# Side-chain mutations in a minibinder against an Enterobacterales DNA-binding protein

A lone cysteine marked the binding site on this target, a DNA-binding protein from Enterobacterales. It lay on a helical face of alanines and threonines, with arginines and lysines along one edge.

Target sequence: MNIKERMTRKEAAAYIGVSPATMATWACTGLVTIPYYRAGAKKVIYMKSDLDAYIDSTRTLQAPPRNMKKKVN

Starting 77-residue minibinder: SADDRVLRKNLAIFVDYDFGDVFSKRQQDALVDRLAKAFGPRMRPEQFTVAGIAAFMRRNKRTIRRIVEGVARELPN

This is the structural model for those sequences.
């Protein structure tokens, strides 16, 4: 089993291309959910694999069609 | 007022917990002030708990984002 690389919030923000304040806002509001751990009271730790999963989830190959159907399954 | 003091005290605890690793004390104080002014009139005093503030933040995600971004832009450290 591979050891996951651990990142602080500042490192994680740089890795995915957003500000640290943006990531803090996502965490406190639930606007974007990326798993993290609290290392004691003062530090937040993200795992690289969870950040990579977030990046993959935002991948866009092409613009959606103008008449794209909206459907709830 | 006594209710405003309670709200601001609990907002400060919340902000330190969620933004303490990314905002300076000056930025945290500004965030508390802006959140209190934006949300105080819209919350009932019984909601001025840490849990009530957290719930209010979840219901107002985009407004919170806008306020946080404003602090970061206007008070860079």
């Amino acid at each position: 089993m591979n050891i996951k690389e651990r990142m602080t919030r500042k490192e994680a923000a740089a890795y995915i291309g957003v500000s640290p304040a943006t990531m803090a806002t996502w965490a406190c509001t639930g606007l974007v959910t990326i798993p993290y751990y609290r290392a004691g009271a003062k530090k937040v730790i993200y795992m690289k694999s969870d950040l990579d999963a977030y990046i993959d989830s935002t991948r866009t190959l092409q613009a959606p069609p103008r008449n794209m159907k909206k459907k709830v399954n | 007022s006594a209710d405003d003091r309670v709200l601001r005290k609990n907002l400060a605890i919340f902000v330190d917990y969620d933004f303490g690793d990314v905002f300076s004390k000056r930025q945290q104080d500004a965030l508390v002030d802006r959140l209190a002014k934006a949300f105080g009139p819209r919350m009932r005093p019984e909601q001025f708990t840490v849990a009530g503030i957290a719930a209010f933040m979840r219901r107002n995600k985009r407004t919170i984002r806008r306020i946080v971004e404003g602090v970061a832009r206007e008070l860079p450290n």

All structures and effects on binding were computed, and none was measured.

At the start, the binder's first helix laid Phe19 across target Ala24, Thr25 and Cys28, while binder Tyr17 and Asp18 engaged target Arg38. The following loop met target Arg9, Pro20 and Ala21, and the third and fourth helices covered the area around target Thr29. Each mutant was made from and compared with the incumbent, the best design up to that point.

## 1. D21S

The loop mutation D21S left predicted binding about the same, and the starting design stayed. Binder Asp21 had formed a salt bridge with target Arg9, whereas serine only grazed target Arg9, Lys10 and Lys42. The charge pair apparently added little, as often happens when water competes for both partners.

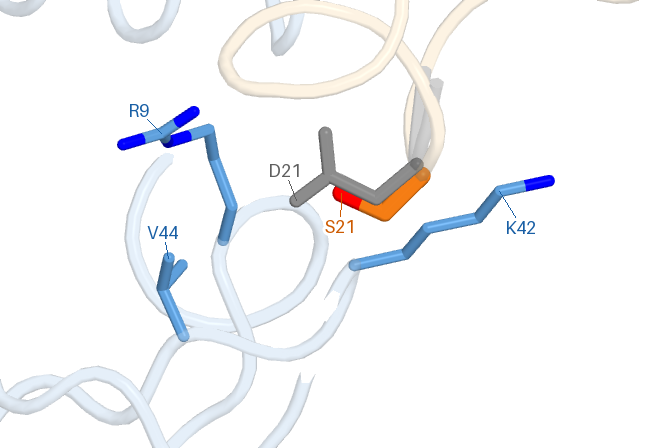
D21S beside target Arg9, Lys42 and Val44, with the old side chain gray, the new one orange and target residues blue. Throughout, dashed lines are the polar contacts of just the one model drawn; the text goes by what most predictions agree on, which may be fewer bonds.

## 2. V22S

With V22S, the design was a poorer predicted binder. Val22, in the binder's loop, had rested against target Arg9 and Pro20. The mutant could not be placed reliably, but a small polar serine would plausibly cover the proline ring and the arginine's hydrocarbon stem less well.

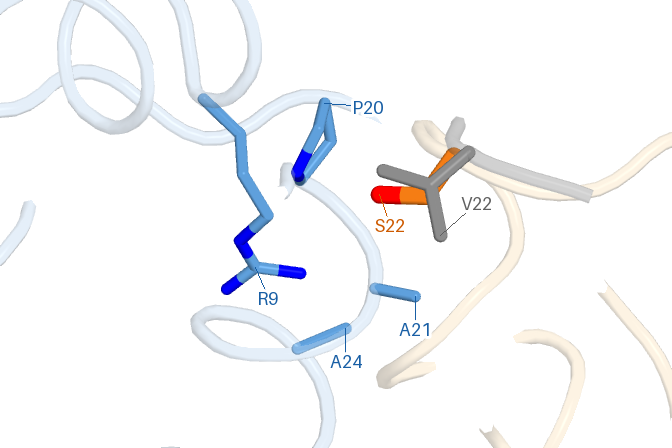
V22S with target Arg9, Pro20, Ala21 and Ala24.

## 3. D21W and V22L

Combining D21W and V22L was computed to be unfavorable. Larger side chains replaced the loop's salt bridge to target Arg9 and its valine against Arg9 and Pro20. Crowding was a possible cause, though the binding geometry was uncertain and neither mutation could be singled out.

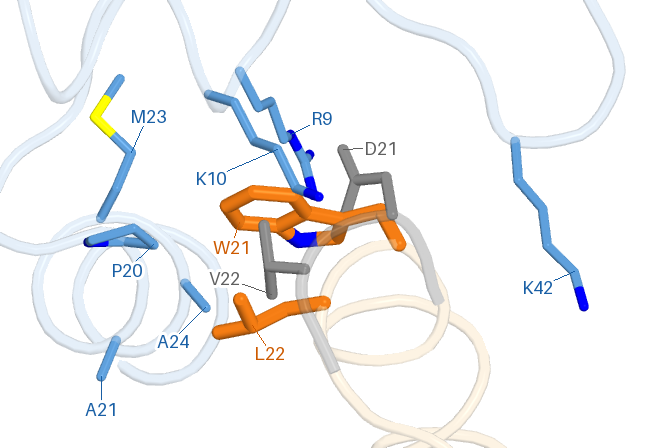
D21W and V22L near target Arg9, Lys10, Pro20 and Lys42.

## 4. Y17T and F19E

Predicted binding was far weaker after Y17T and F19E in the first helix. Tyr17 had packed against and hydrogen-bonded to target Arg38, while Phe19 had covered target Ala24, Thr25 and Cys28. No dependable complex emerged. Burying glutamate on that uncharged patch would probably be costly, although the pair did not isolate this effect.

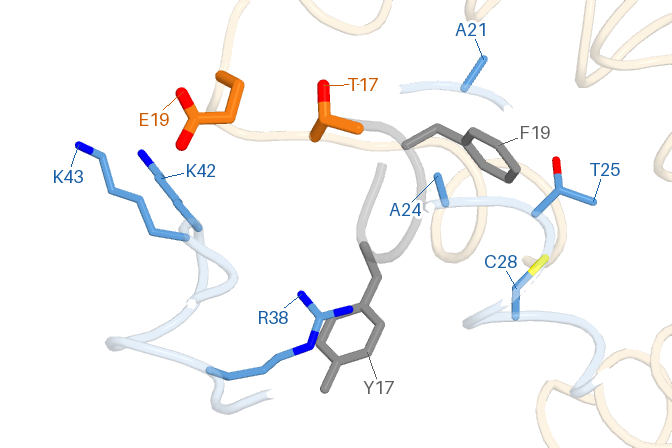
Y17T and F19E laid onto the earlier design's pose, near target Ala24, Thr25, Cys28 and Arg38.

## 5. F23D

F23D had a large negative predicted effect. The loop's Phe23 had lain against target Ala21, whose methyl group offers nothing to compensate a buried carboxylate. Loss of hydrophobic cover was a likely explanation, though the mutant's position on the target remained unresolved.

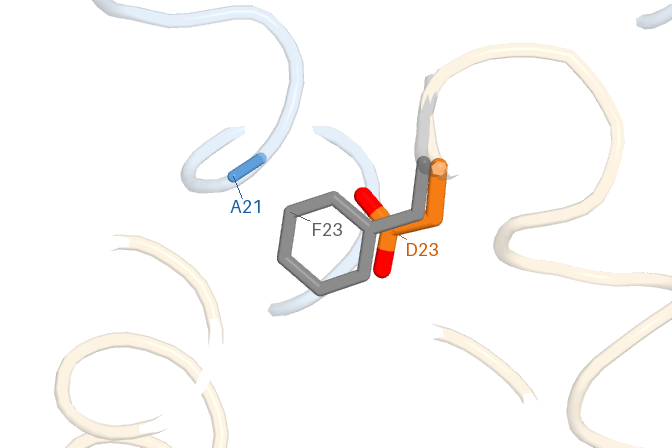
F23D next to target Ala21.

## 6. K61P and V68A

The fourth-helix pair K61P and V68A made a better predicted binder, which became the incumbent. Lys61 had contacted target Thr29, Gly30 and Leu31, and proline retained Thr29 and Leu31. Ala68, like the valine before it, only brushed target Ala21 and Thr25.

Elsewhere, binder Asp18 gained packing with target Ala27, binder Ile64 reached target Thr25, and binder Arg65 hydrogen-bonded to target Thr22. Proline may have steadied the start of the helix, or alanine may have let it settle closer, but their contributions were not separated.

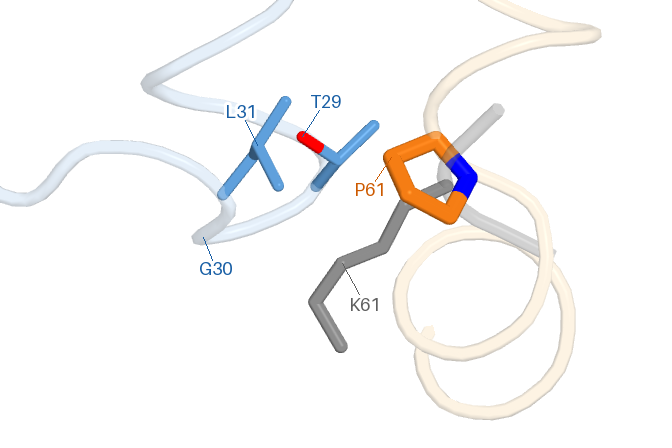
K61P with target Thr29, Gly30 and Leu31.

## 7. D21E and A68Q

D21E together with A68Q was computed to be strongly unfavorable. One mutation lengthened the acid paired with target Arg9, and the other enlarged a side chain close to target Ala21 and Thr25. There was no trustworthy arrangement to inspect. Since position 21 had tolerated serine, crowding at 68 was plausible, but glutamate could also have contributed.

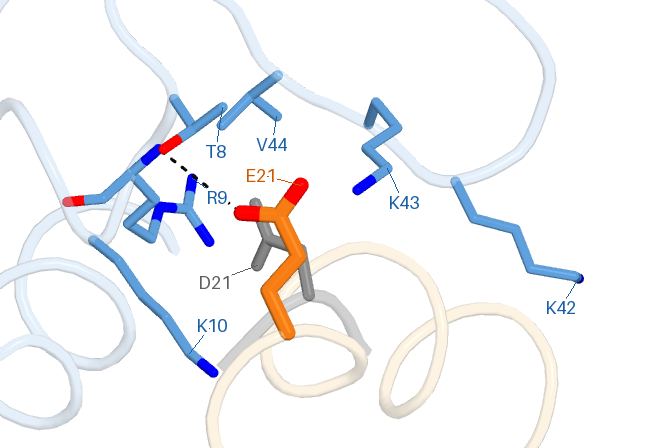
D21E among target Arg9, Lys10, Lys42 and Lys43.

## 8. F19W and A72K

The mutant carrying F19W and A72K was a much poorer predicted binder. Tryptophan enlarged the ring over target Ala24, Thr25 and Cys28, while lysine put a long, charged chain where the fourth helix had skimmed target Ala21. Either might have obstructed a close fit, and the modelled complex was too uncertain to distinguish them.

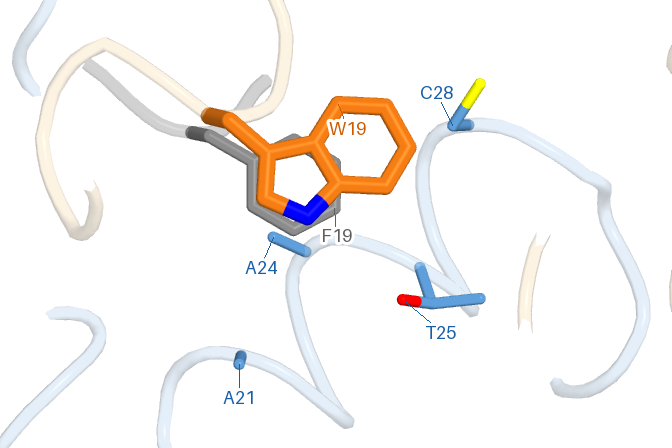
F19W facing target Ala21, Ala24, Thr25 and Cys28.

## 9. V22W and I64H

After V22W and I64H, predicted binding was much weaker. Binder Val22 had fitted against target Arg9 and Pro20, and binder Ile64 against target Thr25 and Thr29. Rigid aromatic rings may have been hard to accommodate in place of these branched side chains, though no reliable placement was available to confirm it.

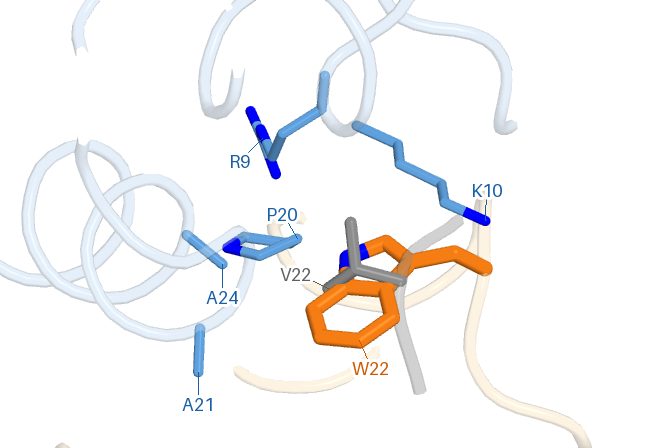
V22W near target Arg9, Pro20, Ala21 and Ala24.

## 10. D16V and D21W

The predicted effect of D16V with D21W was strongly negative. In the incumbent, first-helix Asp16 formed a salt bridge with target Lys42, as Asp21 did with target Arg9. Replacing both acids with hydrophobic groups may have suited this basic edge poorly. Tryptophan's bulk was another candidate, and the mutant's uncertain orientation left the question open.

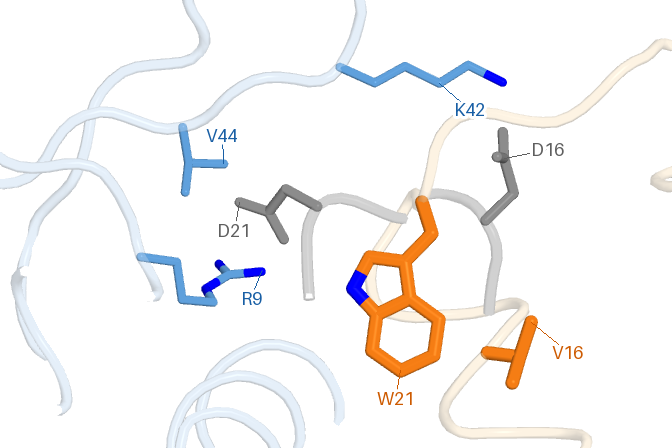
D16V and D21W superimposed on the earlier design's pose, with target Arg9, Lys42 and Val44.

## 11. F19V

F19V alone produced a far poorer predicted binder. Valine still reached target Ala24 but lost Thr25 and Cys28. Although binder Phe14 gained contact with Cys28, binder Asp18, Met57 and Ile64 lost their packing against target Ala27, Cys28 and Thr25, respectively. Hydrophobicity alone appeared insufficient without the phenyl ring's reach across the helix.

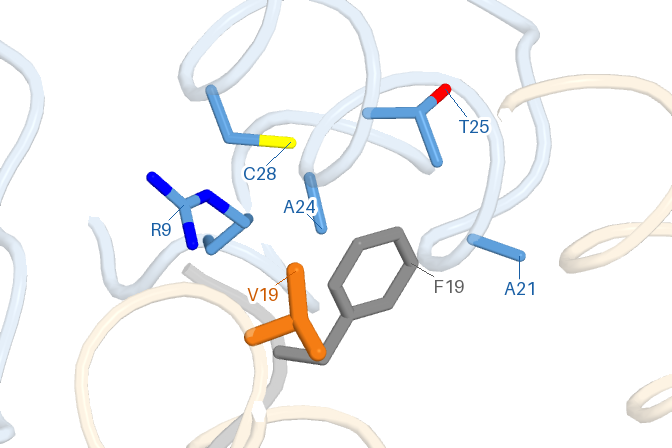
F19V opposite target Ala24, Thr25 and Cys28.

## 12. I64T

I64T was computed to be favorable and was carried forward. From the fourth helix, threonine contacted target Thr25 and Thr29 just as isoleucine had. Binder Phe14, Arg58 and Arg62 gained packing against target Cys28, Thr29 and Leu31, respectively, while binder Asp18 lost target Ala27 and binder Met57 lost Cys28. A smaller, partly polar side chain may have fitted more comfortably among the threonines.

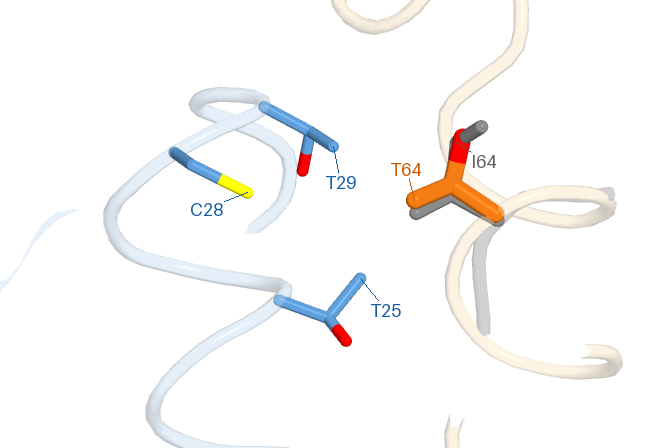
I64T with target Thr25, Cys28 and Thr29.

## 13. Y17D

Y17D was computed to be roughly neutral, and the incumbent stood. Tyrosine's packing and hydrogen bonds with target Arg38 gave way to glancing contact with Arg38 and Lys42. Meanwhile, binder Arg62 and Arg65 gained hydrogen bonds to the backbone of target Val72 and Asn73. These may have compensated, or the tyrosine may have mattered less than its contacts suggested.

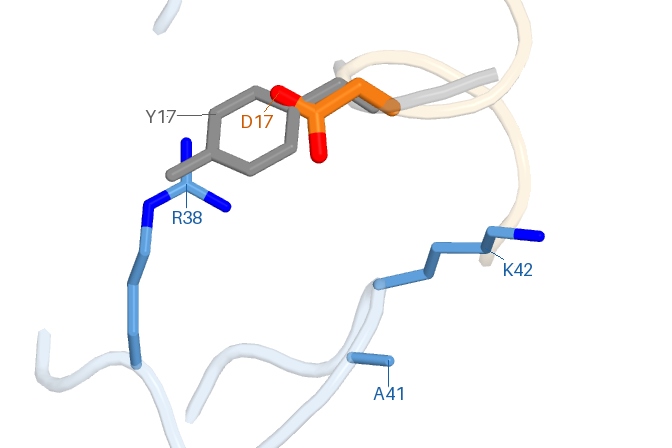
Y17D beside target Arg38, Ala41 and Lys42.

## 14. D18N and R65L

Predicted binding was stronger with D18N and R65L, and both entered the incumbent. In the first helix, Asn18 kept the backbone hydrogen bond to target Arg9 and the packing against Cys28, but gave up the salt bridge to Arg38. In the fourth, Leu65 covered target Thr22 as well as the Thr25 that arginine had contacted. Binder Glu69 lost a hydrogen bond to target Ser19.

Leucine's fit against the threonine methyl groups could have helped, as could easier burial of a neutral residue beside the cysteine. Neither mutation was tested alone.

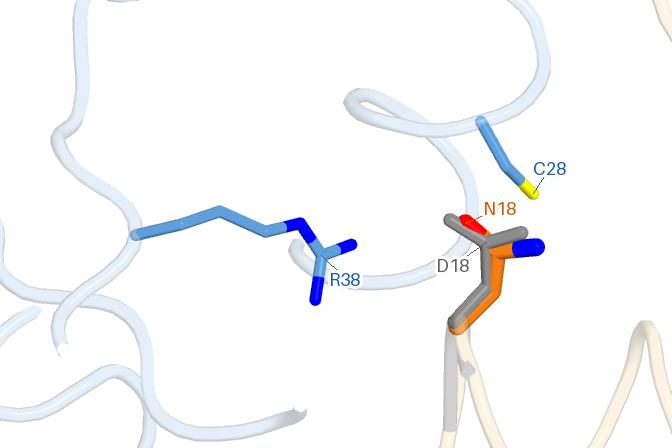
D18N with target Cys28 and Arg38.

## 15. R42Q and E69D

R42Q with E69D made little difference to predicted binding and was not retained. Binder position 42, in the second helix, had no persistent target contact in either form. In the fourth helix, Glu69 had hydrogen-bonded to target Thr22. Aspartate did too, adding bonds to that residue's backbone and to target Ser19, without evident net benefit.

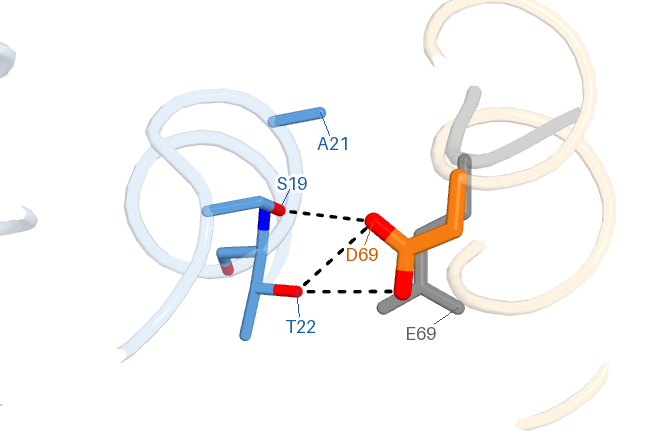
E69D near target Ser19, Ala21 and Thr22.

## 16. D16Q

The D16Q mutant was about as good a predicted binder as the incumbent, which stayed. The salt bridge to target Lys42 dwindled to a faint contact, suggesting that this charge was dispensable when a polar residue took its place.

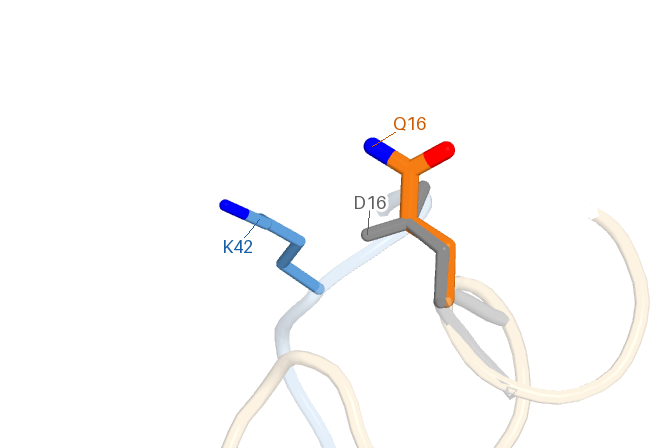
D16Q next to target Lys42.

## 17. E69L

E69L had essentially no predicted effect, so glutamate remained. Leucine gave up the hydrogen bond to target Thr22 and sat only loosely near target Ser19, Ala21 and Thr22. Together with the aspartate mutant, this suggested that hydrogen bonding from position 69 contributed little.

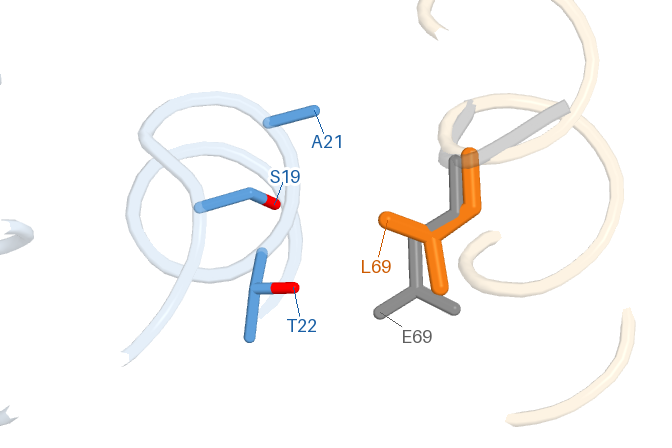
E69L alongside target Ser19, Ala21 and Thr22.

## 18. F23M and A68K

Pairing F23M with A68K made predicted binding far weaker. Methionine scarcely reached target Ala21, which Phe23 had covered. Lys68 now lay against Ala21 and hydrogen-bonded to target Thr22, and binder Val22 also gained contact with Ala21. However, binder Asp21, Thr64 and Leu65 lost packing against target Arg9, Thr25 and Thr22, respectively. The missing ring, a lysine wedged into the interface, or both could have been responsible.

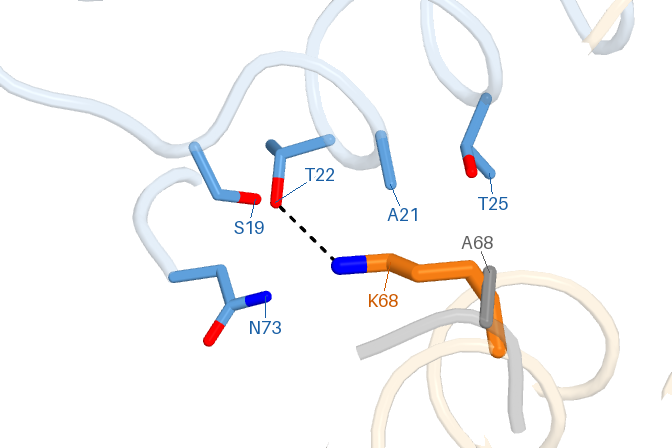
A68K with target Ala21, Thr22, Thr25 and Asn73.

## 19. D21M and A72Y

With D21M and A72Y, predicted binding was essentially unchanged, and the incumbent was kept. Met21 exchanged the salt bridge and packing at target Arg9 for packing against target Lys42 and Lys43. Tyr72 spread over target Ser19, Pro20 and Ala21, where alanine had made only marginal contact. Binder Glu69 regained its bond to Ser19, while binder Tyr17 gained target Ala41 but lost its backbone hydrogen bond to Arg38. Gains and losses may have cancelled.

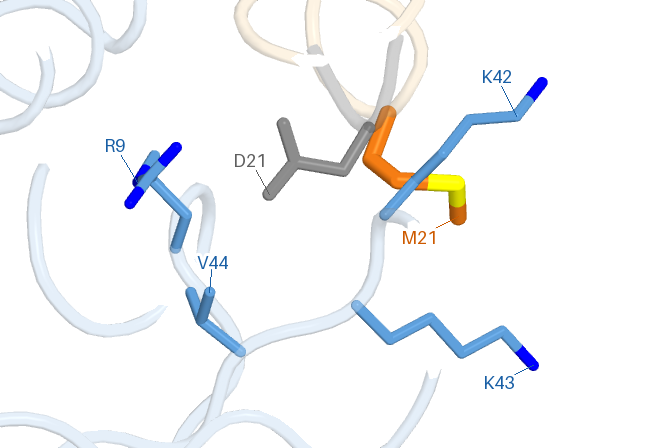
D21M among target Arg9, Lys42, Lys43 and Val44.

## The overall best design

Mutant 14 was the best of the series and a far better predicted binder than the start, with a confidently modelled interface. It carried D18N, K61P, I64T, R65L and V68A.

Final sequence: SADDRVLRKNLAIFVDYNFGDVFSKRQQDALVDRLAKAFGPRMRPEQFTVAGIAAFMRRNPRTTLRIAEGVARELPN

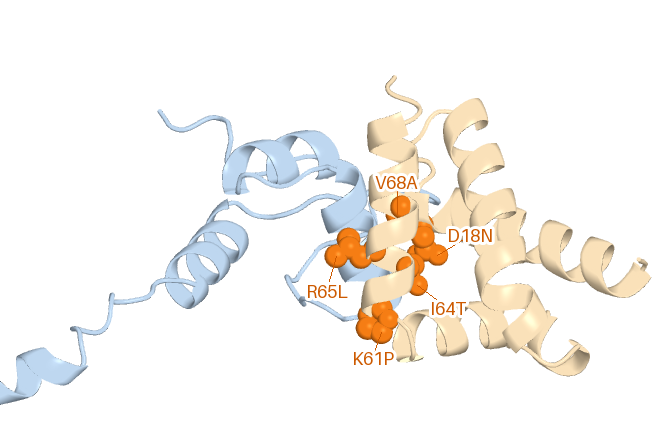
The whole final complex, with the target pale blue, the binder pale orange and side chains that differ from the start as orange spheres.

## What this target wants from a binder

The predictions favored close, largely uncharged cover of the target helix from Pro20 to Thr29. Single mutations made the clearest case for binder Phe19 spanning target Ala24, Thr25 and Cys28, a compact hydrophobic Val22 against target Arg9 and Pro20, and Phe23 over target Ala21. Every mutant that altered one of these was a poorer predicted binder.

On the binder's fourth helix, threonine was preferred to isoleucine at 64, facing target Thr25 and Thr29. Binder Pro61 with a small Ala68, and a neutral Asn18 with a nonpolar Leu65, were supported only as pairs.

Binder positions 16, 17, 21 and 69 were more forgiving, each giving up a salt bridge or hydrogen bonding at little predicted cost. The predictions argued against shrinking the central hydrophobic residues or making them polar. With less certainty, because the mutations came in pairs, they also disfavored tryptophan at 19, 21 or 22, long side chains at 68, and hydrophobic replacement of both Asp16 and Asp21.